Designing a minibinder against the UPF0250 protein DCR65_05645

The starting design was a 74-residue minibinder that lay across the strands of its target, the UPF0250 protein DCR65_05645 from Gammaproteobacteria, mainly through its first and third helices. All structures and binding changes here were computed, not measured.

Target sequence: MRRRHRPVAELPRIEFPCADYPIKVIGHNVEDFRVRVLTIVRVHAPEVTEMSVSVRDSRQGAFSSVRISIVATGEEQLRALHAALLAEPAVKLVL

Starting design: QEKEFEALMEEFADLFGGELNDKGSNFLPEDFVDSEGFYESAKRYIYNIFSERGDSIRAETVAVNFDKLWEELQ

Predicted structure:
């Protein structure tokens, strides 16, 4: 006889503070895009280091992706950071 | 004018698809039927990734981000 097992199933929930919270910012590859993104991130997550930052450009170079790892401290911080990044005209998507 | 926009969207999709595939997703450019198909496919994949990780705030804010980007394309 087969019985369905019912383990306690819970969706993972992010806990704060969350070390090494990854953020990806994609936008137009303007000359100082990386600097613009990092400047904004530092306002909201001052612990960020240059060592956690990496950049990848699209094949033809029109877009750039900046990857950054931060310490996420709460929902209000993340919402404010997301809004601040999207307010930058060069930024198109924050993942 | 429209050809230039389509070329830019192809580069954006190429970069974006690479970002998702680094996390083991199978989001591929051929999943695009048109600009709306790309938008809906990308939005669905990203929302699901963050929801499955328990990051509902990111899932919701990214969904809003995609909606706003689509409105700009109109």
């Amino acid at each position: 006889m087969r019985r369905r097992h019912r383990p306690v199933a819970e969706l993972p929930r992010i806990e704060f503070p969350c070390a090494d919270y990854p953020i990806k910012v994609i936008g137009h590859n303007v000359e100082d895009f990386r600097v613009r993104v990092l400047t904004i991130v530092r306002v909201h997550a001052p612990e960020v280091t240059e060592m956690s930052v990496s950049v990848r450009d699209s094949r033809q170079g029109a877009f750039s992706s900046v990857r950054i790892s931060i310490v996420a401290t709460g929902e209000e911080q993340l919402r404010a950071l997301h809004a601040a990044l999207l307010a930058e005209p060069a930024v198109k998507l924050v993942l | 004018q429209e050809k230039e926009f389509e070329a830019l969207m192809e580069e954006f999709a190429d970069l974006f698809g690479g970002e998702l595939n680094d996390k083991g997703s199978n989001f591929l450019p051929e999943d695009f039927v048109d600009s709306e198909g790309f938008y809906e496919s990308a939005k669905r994949y990203i929302y699901n990734i963050f929801s499955e990780r328990g990051d509902s705030i990111r899932a919701e804010t990214v969904a809003v981000n995609f909606d706003k980007l689509w409105e700009e394309l109109q």

In the binder's first helix, Phe12 and Leu15 rested on target Phe63, while Glu19 and Asp22 paired with basic side chains. Its third helix reached target Tyr21, Leu93 and Leu95. Each round mutated the parent sequence, the best design up to that point. Residues belong to the binder unless marked as the target's.

The first round, Glu19Gly with Arg58Thr, yielded a binder predicted to grip far less firmly than the parent. Glu19 had formed salt bridges with target Lys24 and Arg67, and Arg58 had hydrogen-bonded to target Tyr21 and nearby backbone. The short replacements probably could not reach those partners, though no reliable pose emerged.

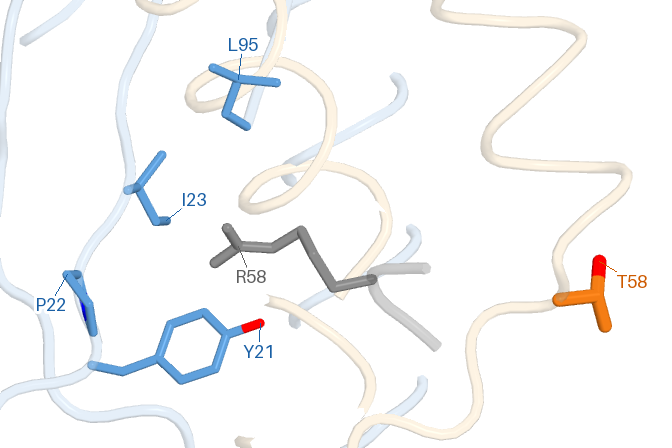
Arg58Thr overlaid on the earlier pose near target Tyr21, Pro22 and Leu95, with the old side chain gray, the new one orange and target residues blue. Here and below, any dashes link polar atoms that lie close in one sampled model; the text follows the consensus of the predictions, so the two can differ.

Gly18Glu, Glu19Leu and Val62Tyr together performed worse than the parent in the prediction. Position 19 again lost its charge, and a bulky ring replaced the valine against target Leu95. The pose was too uncertain to separate their effects.

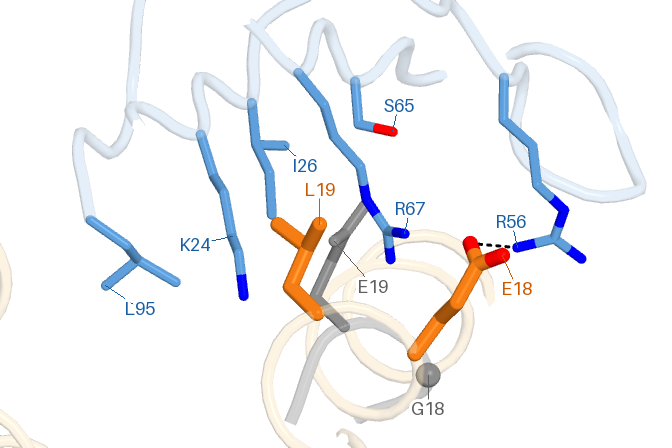
Glu19Leu and Gly18Glu near target Lys24, Arg56 and Arg67.

With Glu11Asp and Ser56Pro, the binder was predicted to outperform the parent by a wide margin. Aspartate kept the hydrogen bonds to target Ser58 and the backbone of Gly61 and Ala62, and added the backbone of Arg59 and Gln60. The shorter acid seemed to fit this target loop better. Neither serine nor proline at 56 made steady contact, though proline may have steadied the start of the third helix. Both mutations were carried forward.

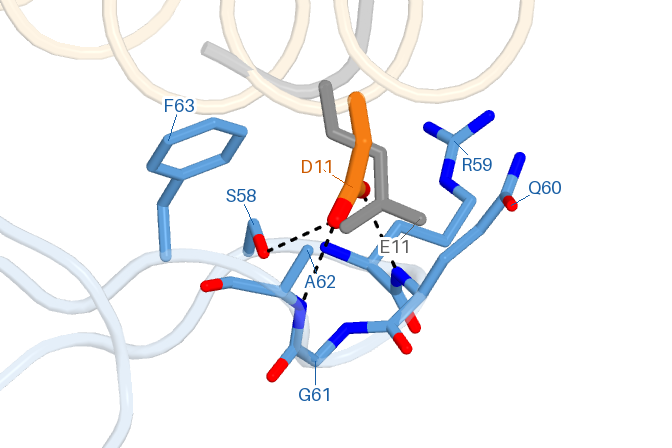
Glu11Asp beside the target segment from Ser58 to Phe63.

Lys43Arg, Ile46Ala and Ile57Leu gave a binder expected to be much looser than this new parent. Of the original residues, only Ile46 had even grazed the target, at Leu95. With no dependable pose, the contacts did not explain the loss.

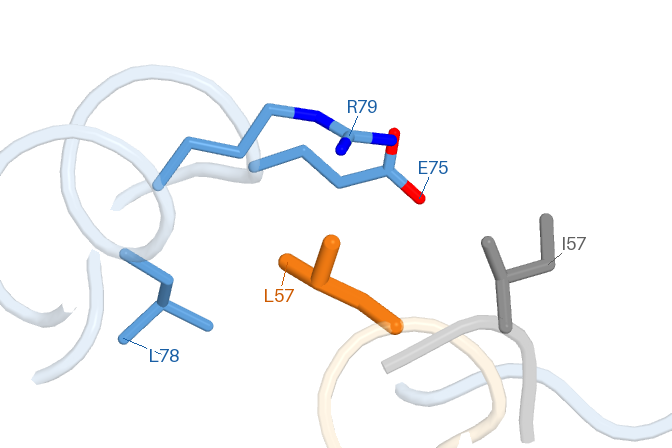
Ile57Leu near target Glu75, Leu78 and Arg79.

Phe16Leu, Lys23Ile and Thr61Leu greatly improved predicted target engagement. In the first helix, Leu16 traded target Ile26 and Leu95 for Leu93, and Ile23 settled against target Lys24 and Leu95. In the third, Leu61 met target Leu78, Arg79 and His82. Neither Lys23 nor Thr61 had held a steady contact in the parent, so added nonpolar packing was a plausible cause. All three mutations entered the parent sequence.

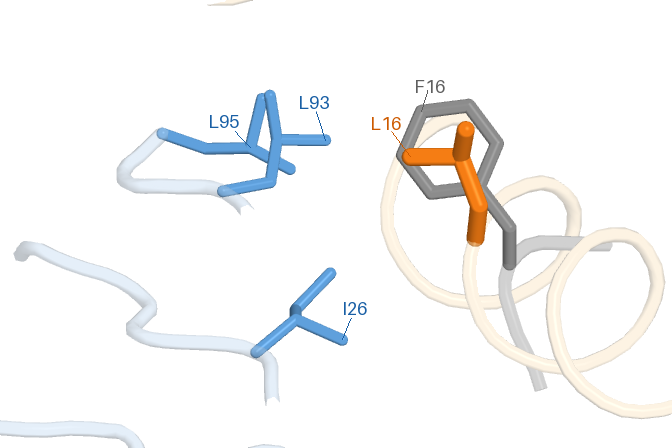
Phe16Leu near target Ile26, Leu93 and Leu95.

Ile23Asp with Leu61Trp produced a much weaker predicted grip. Asp23 gained a salt bridge with target Lys24 but gave up the packing on Leu95. Trp61 touched the same residues as leucine, but its bulk may have shifted the binder, since Asp55 lost its packing on target Ile14 and Tyr21.

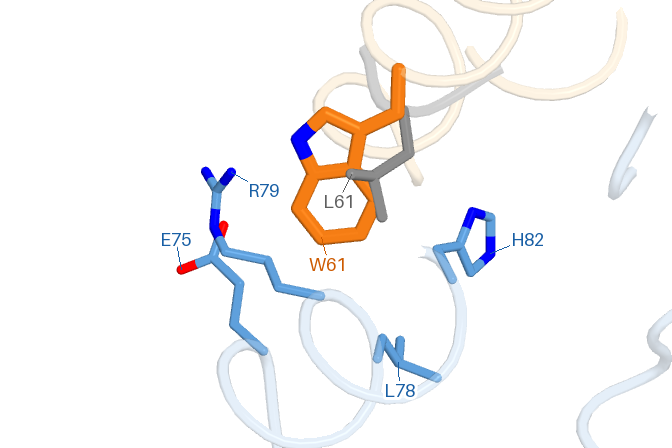
Leu61Trp near target Leu78, Arg79 and His82.

The Asp11Leu and Pro56Glu variant fared far worse than the parent in the model. Leucine, whose side chain cannot hydrogen-bond, left the target loop for Ile26 and Phe63, and Phe12 lost its hold on both. Glu56 leaned on target Arg13, evidently without compensating.

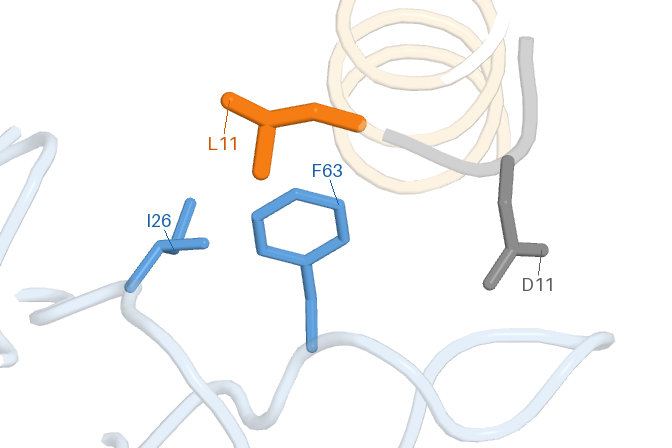
Asp11Leu near target Ile26 and Phe63, with the old binder overlaid on the new pose.

With Asp22Ser, Ser51Gln and Glu52Lys, the binder was predicted to underperform the parent. Serine gave up the salt bridges to target Arg56 and Arg67, the likeliest cost, as the two new residues in the second helix only brushed target Leu11.

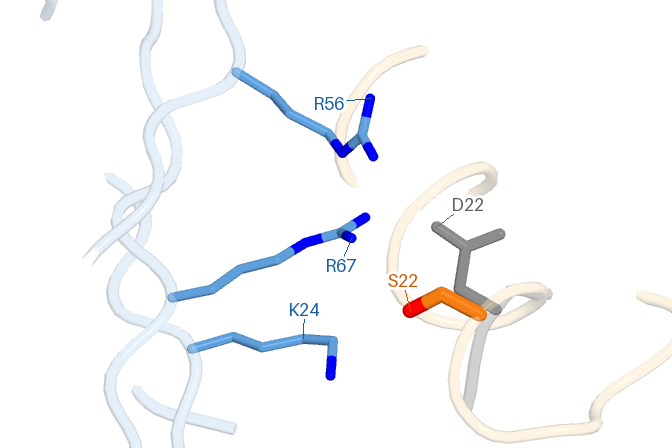
Asp22Ser near target Lys24, Arg56 and Arg67.

Asp11Ser, Gly18Phe and Leu20Glu made the binder much looser by prediction. Ser11 retained only its packing on target Phe63, Phe18 lost glycine's backbone hydrogen bond to target Arg56, and Glu20 abandoned target Leu95, a poor partner for a charge. Any of these could have mattered.

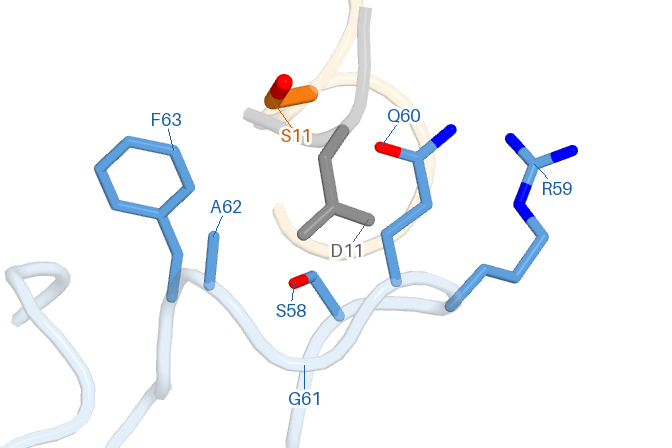
Asp11Ser beside the target segment from Ser58 to Phe63.

Asp11Asn with Ile57Lys sharply reduced computed engagement. Asparagine still hydrogen-bonded to target Ser58 but no longer to the loop backbone, suggesting that the loop preferred a carboxylate to a similarly sized amide. Meanwhile Lys57 left the patch that isoleucine had covered in this parent, target Phe16, Glu75 and Leu78.

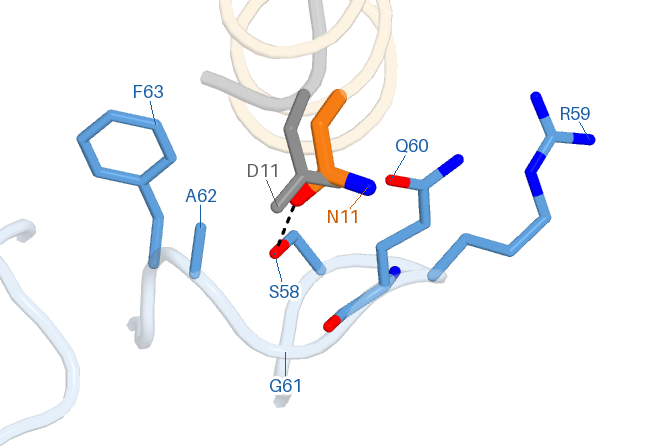
Asp11Asn beside target Ser58, Arg59 and Gln60.

Glu52Met and Arg58Met yielded a binder expected to hold far less firmly. Met58 packed on target Tyr21, His82 and Leu95, but could not replace arginine's hydrogen bonds to the backbone of target Pro22 and Leu95. That probably mattered more than Met52, which scarcely reached the target.

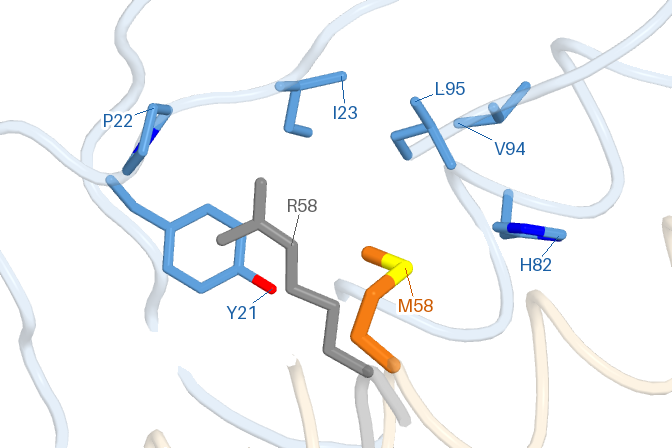
Arg58Met near target Tyr21, Pro22, His82 and Leu95.

The Leu15Pro and Leu16Tyr variant did far worse than the parent in the prediction. Leu15 had spanned target Arg56, Ser58 and Phe63 through Ser65, and Leu16 had met target Leu93. Neither replacement kept a steady contact, and a proline within the first helix probably distorted it.

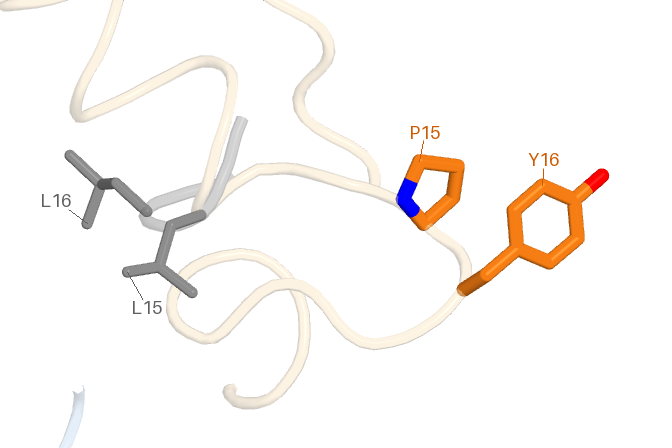
Leu15Pro and Leu16Tyr, with the old binder overlaid on the new pose and no target residue close enough to draw.

With Leu15Thr and Ser51Val, the binder was predicted to fall well short of the parent. Threonine touched only target Ile26, and Val51 lost serine's faint contact with target Leu11. As with proline, a smaller residue at 15 seemed unable to cover leucine's broad footprint.

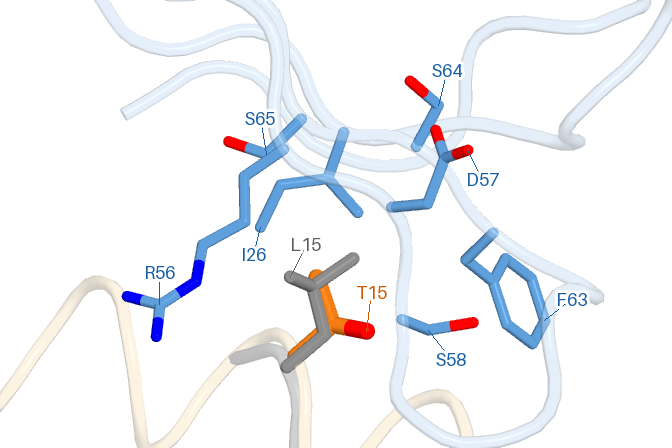
Leu15Thr near target Ile26, Arg56, Ser58 and Phe63.

Asp55Val with Asn65Trp was expected to bind much more loosely. Asp55, in the loop before the third helix, had hydrogen-bonded to target Tyr21, and Asn65 to the backbone of target Lys92 and Val94. The nonpolar replacements were ill suited to those roles, although no trustworthy pose was found.

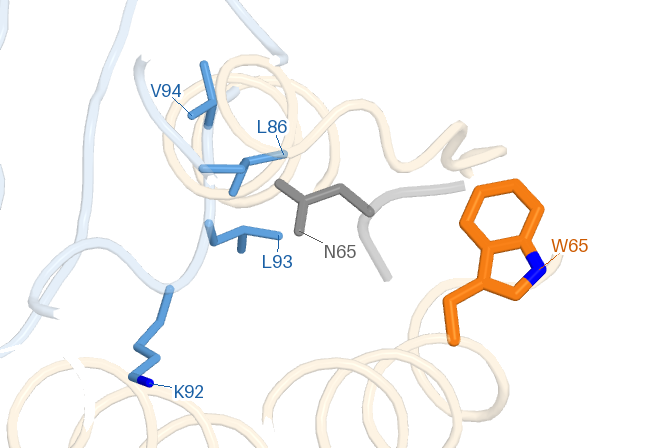
Asn65Trp overlaid on the earlier pose near target Leu86, Lys92, Leu93 and Val94.

Ile23Val, Arg53Asn and Glu72Pro caused a large drop in modelled engagement. Valine, like aspartate before it, lost target Leu95. Asn53 lost a light touch on target Pro12 and Ile14, while Pro72 removed a salt bridge with target Lys92 and may have disturbed the end of the third helix.

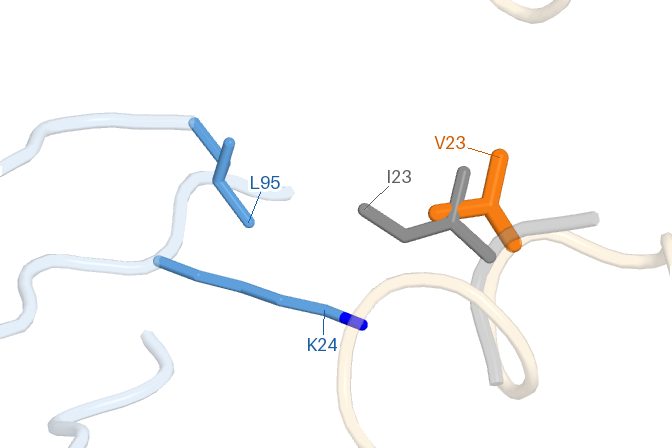
Ile23Val near target Lys24 and Leu95.

Phe12Leu, Asp22Gly and Asn65Leu left the predicted grip far weaker. They removed the ring lying on target Ile26, Phe63 and Lys92, the acid facing target Arg56 and Arg67, and the amide bonded to target backbone. The pose was unreliable, and no single mutation could be blamed.

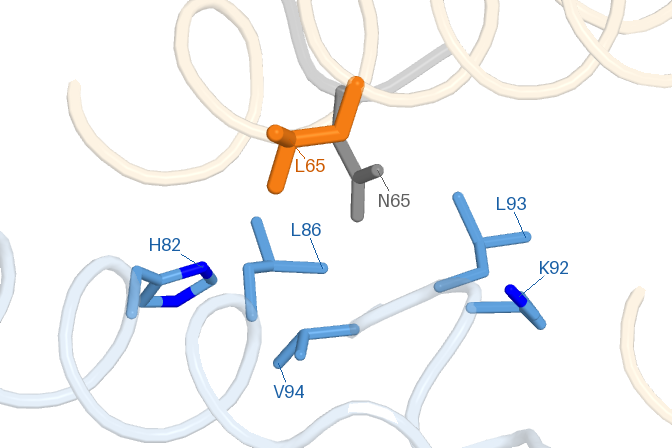
Asn65Leu near target Leu86, Lys92, Leu93 and Val94.

The Leu8Ile and Leu20Val variant performed on par with the parent in the model. Ile8 sat more closely on target Phe63, while Val20 drew back from target Leu95. These conservative swaps may have been harmless or may have cancelled out, and the parent was retained.

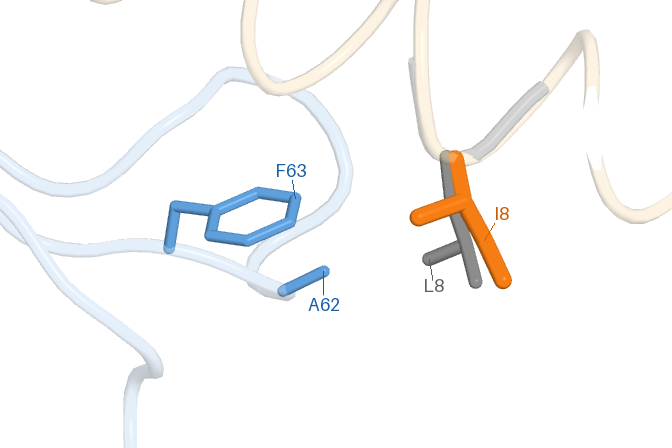
Leu8Ile near target Ala62 and Phe63.

With Pro56Tyr and Leu61Tyr, the binder was predicted to underperform the parent badly. Tyr56 gained packing on target Pro12 and Arg13 and a hydrogen bond to the Pro12 backbone. Tyr61 exchanged target Leu78 for Leu86. Together with the tryptophan variant, this suggested that large rings fitted poorly at 61, although neither was tested alone.

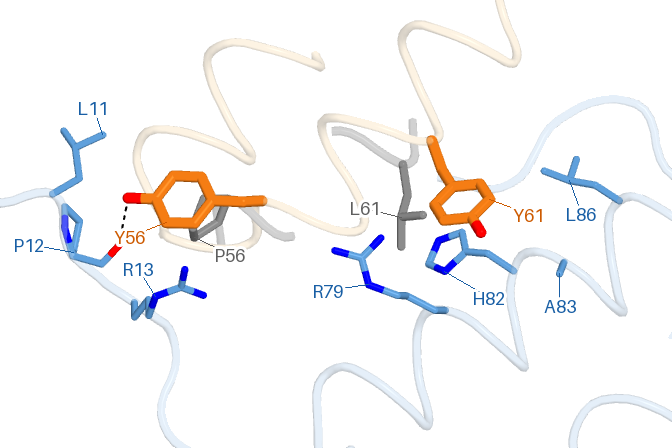
Leu61Tyr and Pro56Tyr near target Pro12, Arg13, Arg79, His82 and Leu86.

Phe12Tyr with Glu52Asp gave a much looser predicted binder. Tyrosine stayed on target Ile26 and Phe63 but lost Lys92, and position 52 made no steady contact either way. The added hydroxyl may have been unwelcome on this nonpolar surface, but the small contact changes did not account for so large a loss.

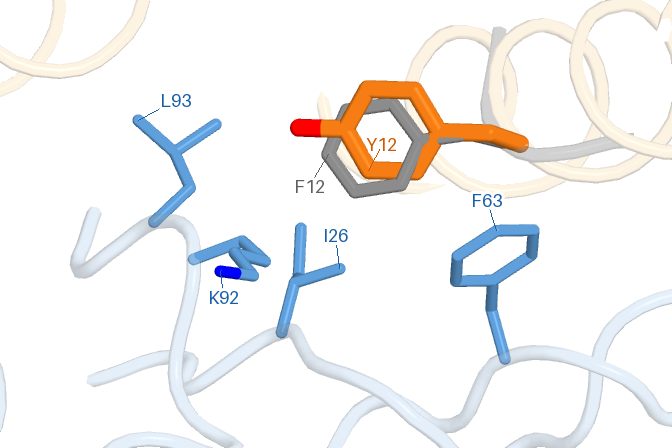
Phe12Tyr near target Ile26, Phe63, Lys92 and Leu93.

The best design overall was therefore the one from round five, carrying Glu11Asp, Phe16Leu, Lys23Ile, Ser56Pro and Thr61Leu. It was predicted to bind far better than the start, with a confidently modelled interface.

Final design: QEKEFEALMEDFADLLGGELNDIGSNFLPEDFVDSEGFYESAKRYIYNIFSERGDPIRAELVAVNFDKLWEELQ

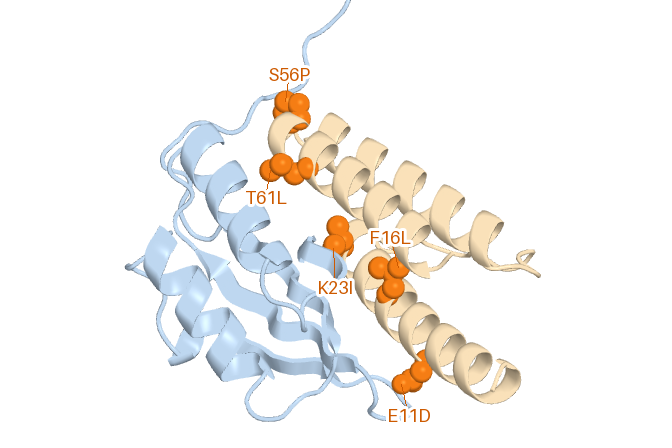
The final complex, with the target pale blue, the binder pale orange and side chains that differ from the start as orange spheres.

Because mutations always came in groups, the lessons for individual positions remained inferences. The predictions favored nonpolar packing along the target's strands: Phe12 and Leu15 on target Phe63, Leu16 on target Leu93, and Ile23, Phe50, Val62 and Phe66 around target Leu95. Against the target's helix they favored the aliphatic Ile57 and Leu61.

Around that packing, they favored specific polar partners: Asp11 for the target loop from Ser58 to Ala62, the acids Glu19 and Asp22 for target Lys24, Arg56 and Arg67, Asp55 for target Tyr21, and Arg58 and Asn65 for exposed target backbone. They argued against neutralizing those acids, replacing the backbone-binding side chains with nonpolar ones, shrinking Leu15 or Ile23, putting charges at 20, 23 or 57, and placing a large ring at 61 or a proline inside a contacting helix.